A binder to this site on a bacterial DUF1858 domain-containing protein has to cover a hydrophobic patch of helix while also accommodating the acidic side chains and exposed backbone of the neighboring loops. The binder here is a nanobody (VHH), numbered sequentially along its chain and not by an antibody scheme. All complexes are computed models, and all binding outcomes are predictions drawn from them.

Target sequence: MTETKTTFHKDMIIGEVLKLRPEAERVIEKYFGTGCFTCPGMKMESISFGALMHGVDPEAIVKELNELP

Starting nanobody: QVQLQESGGGLVQAGGSLRLSCAASGRIRRILYMGWFRQAPGKEREFVATISWEDGYTYYTDSVKGRFTISRDNAKNTVYLQMNSLKPDDTAVYYCAANARDDDYYDDLYADVYWGQGTQVTVSS

This is the structural model for those sequences.
């Protein structure tokens, strides 16, 4: 039986994701670019909203986040 | 629920200007971002512009930089899009979007995306 609850969800605020798992930083950088961490406010948006802005699939981001050790 | 109401769309000649407004109402705990997306017939919806609510930083898709200006009025929970030098390629339904919380969830972990119903912008050549 597969665990149906993920650690991360697309509607989570990016700053809260990073607080829970600092390693998530490199996944976020991969999809949004390293410049995003110097922008005020990036950590205050949800993964889903950031994905909409960047034209990327939020499910791909969440899948990779949930694969972190 | 957070409700978004757009206004200001219409028909304009190329080179003209329009100003869109979008007011957020309902049970708003906190707005994180508001912005604009657009969808032309037969195309995917695309990002146009967004503004971070607390800090006021703006982000634009490349095709509108220098022509469109996003702004906000925090007291009215309203975002604006000033569209100048309009081109026929700007013709689309413009959707307001908000990244916001409508309740104090049991923690500050989540924010949802809310959408308006859209306002038509038509730029004639």
């Amino acid at each position: 039986m597969t665990e149906t609850k993920t650690t991360f969800h697309k509607d989570m605020i990016i700053g809260e994701v990073l607080k829970l798992r600092p390693e998530a930083e490199r996944v976020i950088e991969k999809y949004f670019g390293t410049g995003c961490f110097t922008c005020p406010g990036m950590k205050m948006e949800s993964i889903s909203f950031g994905a909409l802005m960047h034209g990327v699939d939020p499910e791909a981001i969440v899948k990779e986040l949930n694969e972190l050790p | 629920q957070v409700q978004l109401q757009e206004s200001g769309g219409g028909l304009v000649q190329a080179g003209g200007s329009l100003r869109l407004s979008c007011a957020a109402s309902g049970r708003i705990r906190r707005i994180l971002y508001m912005g604009w997306f657009r969808q032309a017939p037969g195309k995917e919806r695309e990002f146009v512009a967004t503004i971070s609510w607390e800090d006021g930083y703006t982000y634009y898709t490349d095709s509108v930089k220098g022509r469109f200006t996003i702004s906000r009025d925090n007291a009215k929970n309203t975002v604006y899009l000033q569209m100048n030098s309009l081109k026929p390629d700007d013709t689309a339904v413009y959707y307001c979007a908000a990244n916001a919380r409508d309740d104090d969830y049991y923690d500050d972990l989540y924010a949802d995306v809310y959408w308006g119903q859209g306002t038509q912008v038509t730029v004639s050549s």

At the start, binder framework residues F37, F47 and W115 cover target L52 and M53. CDR1 and CDR2 meet the target loop around P40 and G41, while CDR3 runs along target D11 to I13 and also reaches S46 and F49. Each design applies one or more swaps to the template, the best nanobody so far.

The first design, V113R in CDR3, is predicted to bind far more weakly than the starting nanobody. The valine rests against target F49 and L52, whereas the arginine variant has no reliable placement on the target. A long, charged side chain probably suits this hydrophobic patch poorly.

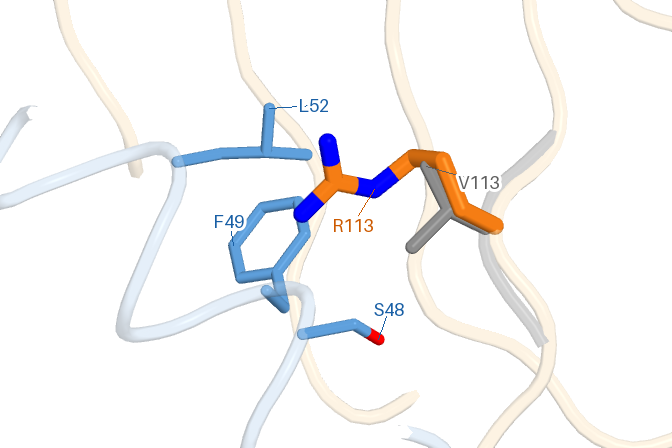
V113R overlaid on the template's pose, with the old side chain in gray, the new one in orange and target S48, F49 and L52 in blue. The close-ups each come from a single predicted structure, whose polar contacts are dashed; only those that persist from model to model count as bonds in the text.

L109R, also in CDR3, is expected to help and becomes the template. Arginine keeps the leucine's backbone hydrogen bond with target I13 and its contact with E16, but gives up M12, while binder V113 gains contact with target S48. A positive charge near the acidic E16 may account for the gain, although no salt bridge appears.

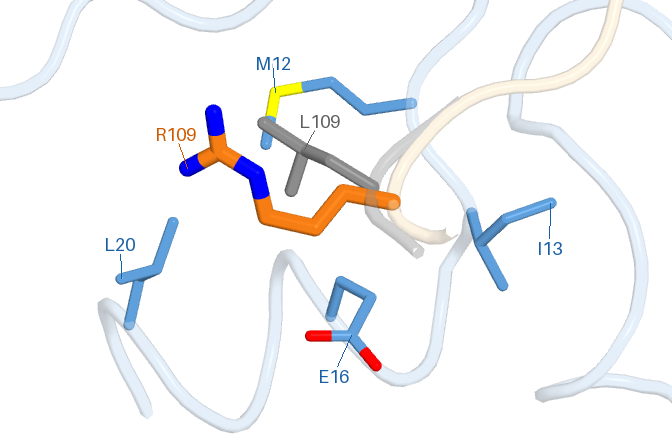
L109R beside target M12, I13, E16 and L20.

The CDR3 swap N99R is far inferior by the score. The asparagine hydrogen-bonds to both the backbone and the side chain of target S46 and lies against F49. With arginine the binding geometry is uncertain, plausibly because so long a residue cannot reproduce these short-range bonds.

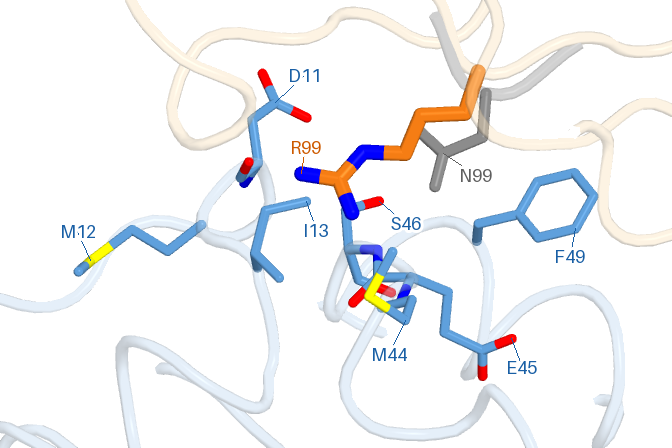
N99R overlaid on the template's pose, near target I13, E45, S46 and F49.

With R109N, the nanobody is predicted to bind much more weakly. The arginine lies along target E16 and pairs its backbone with I13, but the variant yields no dependable complex. Asparagine has the same backbone groups, which suggests that side-chain length or charge matters here.

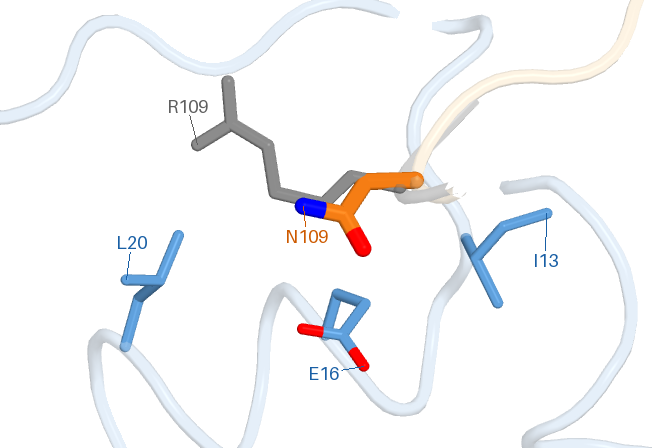
R109N with target I13, E16 and L20.

S52D+Y57E+R109T, which alters CDR2 and CDR3, is expected to hurt greatly. In the template, binder S52 has no stable contact, Y57 leans on target P40, and R109 meets target I13 and E16. The variant cannot be placed with confidence. Adding two acids and removing a base may be unfavorable near an acidic surface, but no single swap can be blamed.

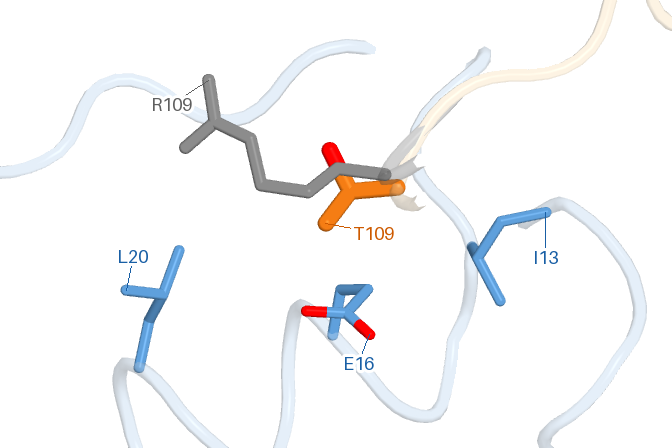
R109T overlaid on the template's pose, beside target I13, E16 and L20.

T50W in CDR2 is also predicted to bind far more weakly. The small threonine fits against target F49 and M53, and no convincing arrangement emerges with tryptophan. Although the patch is hydrophobic, it probably leaves too little room for an indole ring.

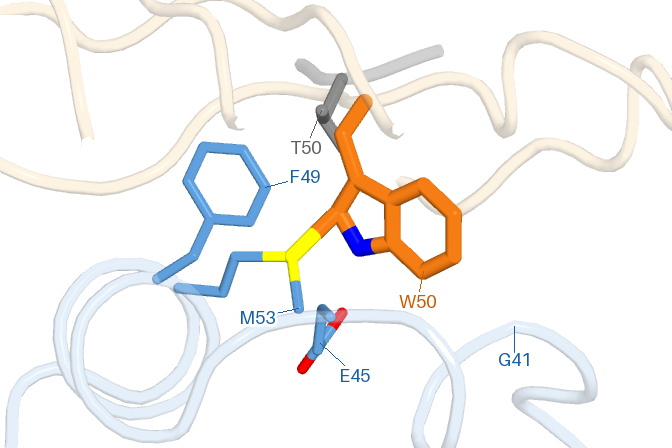
T50W among target G41, E45, F49 and M53.

Y59F in CDR2 leaves predicted binding about unchanged, so the template keeps its tyrosine. Either ring contacts target C39 and M53, suggesting that the hydroxyl contributes little in this setting.

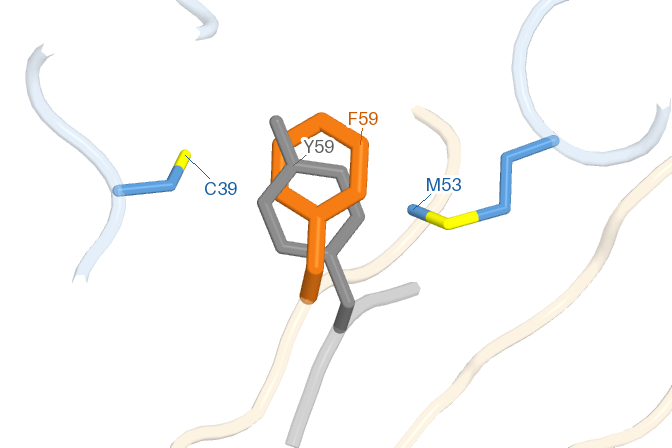
Y59F next to target C39 and M53.

The design L32F+A98Y+D108Q is inferior by the score. In CDR1, phenylalanine settles against target I13, where leucine only grazes I13 and M44. In CDR3, tyrosine loses the alanine's faint contact with target F49, and position 108 stays at the fringe of target I13. These small shifts do not explain the loss.

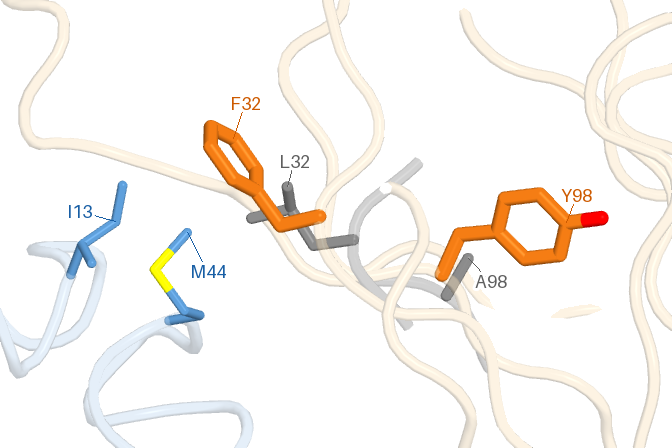
L32F and A98Y with target I13 and M44.

Y33G+A97G+A111I is expected to hurt severely. Binder Y33 in CDR1 hydrogen-bonds to the backbone of target G41 and touches M44, E45 and F49. In CDR3, A97 brushes target F49 and A111 pairs its backbone with target D11. The variant has no trustworthy pose, and the lost ring, the flexible glycines or the bulk at 111 could each contribute.

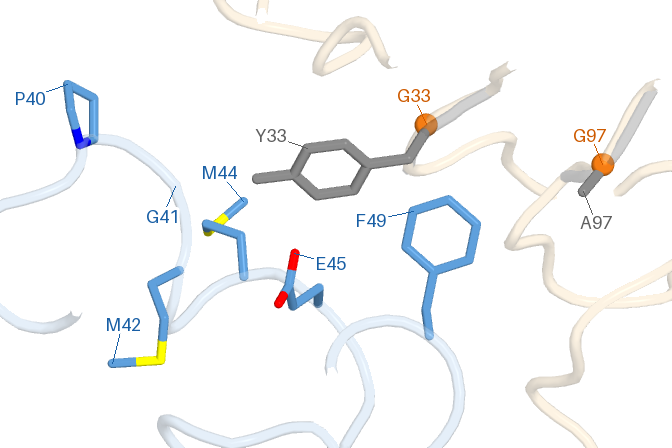
Y33G and A97G overlaid on the template's pose, near target G41, M44, E45 and F49.

A111K alone is far inferior by the score. The alanine's backbone bond to target D11 holds CDR3 close to that loop, while the lysine variant finds no reliable position. Opposite charges might seem a good match, but a long side chain may not fit where two backbones approach so closely.

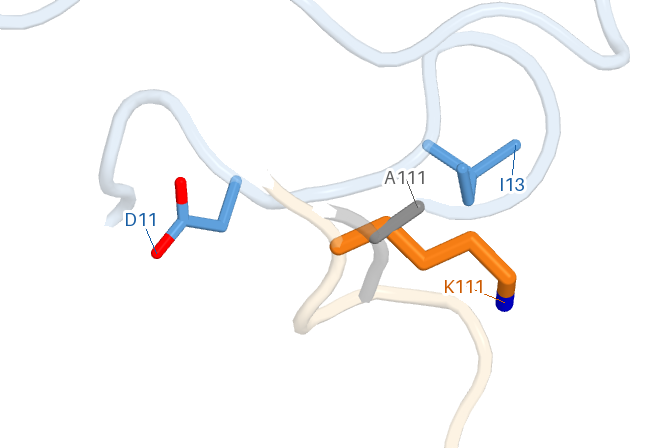
A111K beside target D11 and I13.

The R30S design, altered in CDR1, is predicted to bind more tightly and becomes the template, with L109R retained. Neither arginine nor serine touches the target consistently, and elsewhere binder Y59 loses its contact with target C39. The contacts offer no explanation for the improvement.

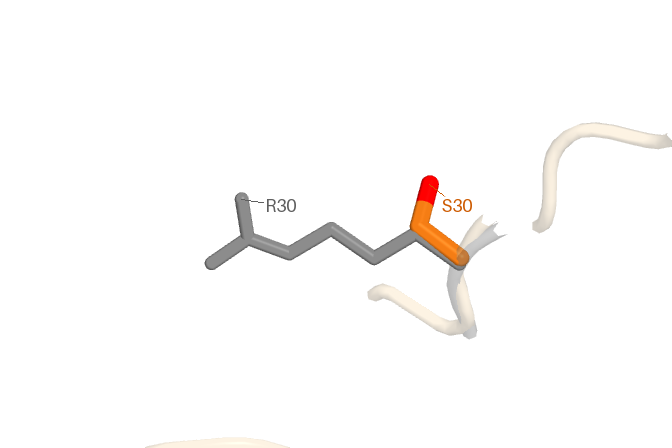
R30S, with no target residue near enough to be drawn.

N99S is expected to hurt greatly. Serine still touches target F49 but loses the hydrogen bonds to S46. Binder L32 also gains contact with target I13, and binder Y33 no longer lies against target G41. Since a longer and a shorter residue both fare badly, the reach and amide group of asparagine appear well matched to target S46.

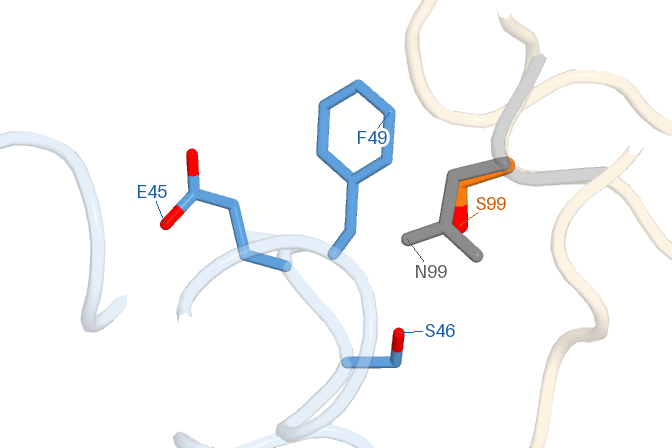
N99S with target E45, S46 and F49.

Y110I in CDR3 is predicted to weaken binding. The tyrosine spans target H9, D11 and M12, whereas isoleucine misses M12. Elsewhere, binder L32 and A111 gain contact with target I13, and binder Y59 gains a hydrogen bond to the backbone of target P40. These additions apparently do not make up for the broad aromatic ring.

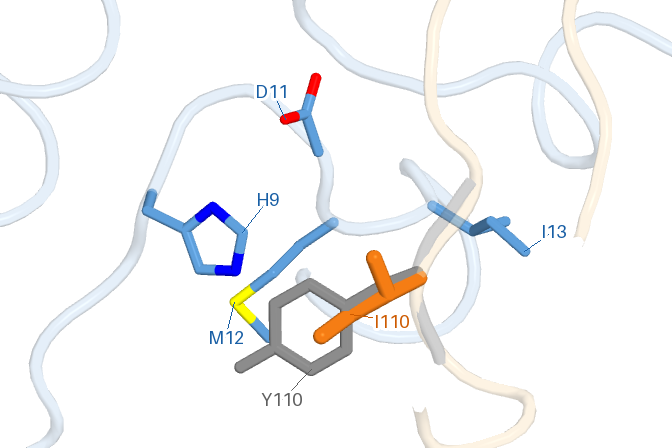
Y110I against target H9, D11, M12 and I13.

L32Y+Y59R+R109N is far inferior by the score. Its contacts nevertheless look richer: binder Y32 engages target I13 and M44 more fully, and binder R59 keeps target M53 while adding a salt bridge to E45. Binder Y33 gains a bond to the backbone of target M42, and binder N109 retains the arginine's contacts. None of this explains the loss, though R109N is a likely contributor because it is strongly unfavorable alone.

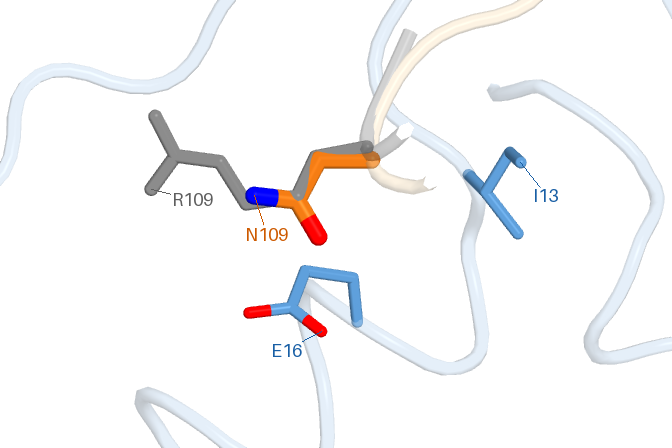
R109N beside target I13 and E16.

Y33I+Y57I+D112S, spanning all three CDRs, is superior by the score and becomes the template. Binder I33 keeps target F49 but gives up G41, M44 and E45, and binder I57 still rests on target P40. Serine at 112 removes a negative charge close to target D11, which gains a hydrogen bond from binder Y105. Binder L32 picks up target I13, and binder Y59 shifts from target M53 to C39. Relief of charge repulsion is a plausible cause, but the swaps are not tested separately.

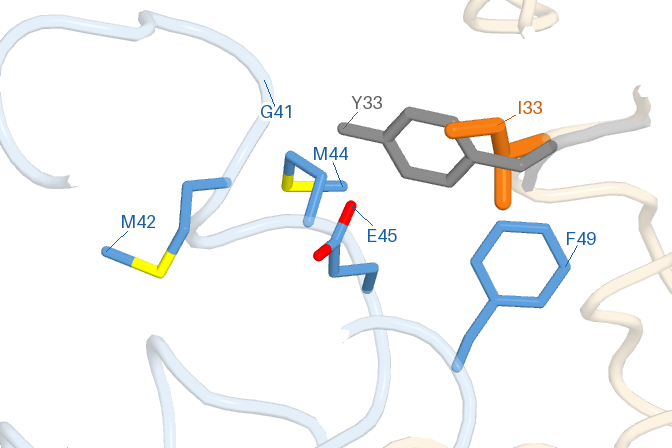
Y33I with target G41, M42, M44, E45 and F49.

I57Y+Y105R+R109K is predicted to bind about as well as the template and is not carried forward. Binder position 57 moves from target P40 to C39, and binder R105 replaces the tyrosine's hydrogen bond and packing at target D11 with a salt bridge. Binder K109 preserves the contacts with target I13 and E16. The swaps may each be near neutral, or their effects may cancel.

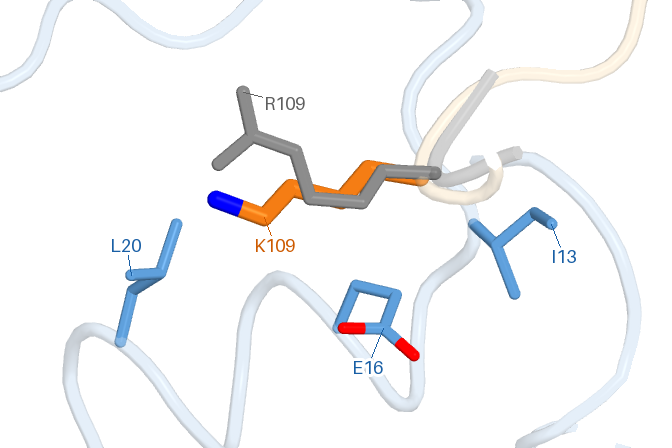
R109K beside target I13, E16 and L20.

The best design overall is R30S+Y33I+Y57I+L109R+D112S. It is predicted to bind far more tightly than the starting nanobody, with moderate confidence in the modeled interface.

Final nanobody: QVQLQESGGGLVQAGGSLRLSCAASGRIRSILIMGWFRQAPGKEREFVATISWEDGITYYTDSVKGRFTISRDNAKNTVYLQMNSLKPDDTAVYYCAANARDDDYYDDRYASVYWGQGTQVTVSS

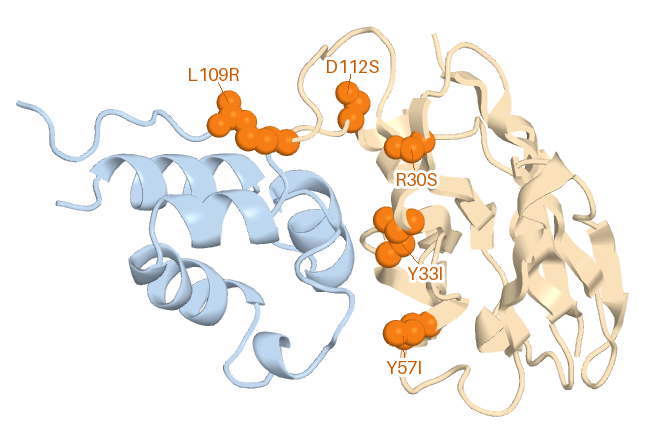
The final complex, with the target in pale blue, the binder in pale orange and the side chains that differ from the start as orange spheres.

For this target, the predictions favor an uncharged, largely hydrophobic cover over target F49, L52 and M53. Binder F37, F47 and W115 supply aromatic rings, alongside I33 and the compact T50 and V113. The polar anchors are binder N99, whose asparagine bonds to target S46, and the backbone at binder 109 and 111, which pairs with target I13 and D11. Along that stretch of CDR3, the preferred side chains are a long, basic one at 109 near target E16, an aromatic one at 110 and a small one at 111.

The predictions also favor serine over arginine at binder 30, for unclear reasons, and are consistent with a neutral residue at 112 and a hydrogen-bond donor at 105 near target D11. They argue against bulk at binder 50 or 111, arginine at 113, a short polar residue at 109 and replacement of N99. Extra contacts or a new salt bridge do not by themselves signal tighter predicted binding.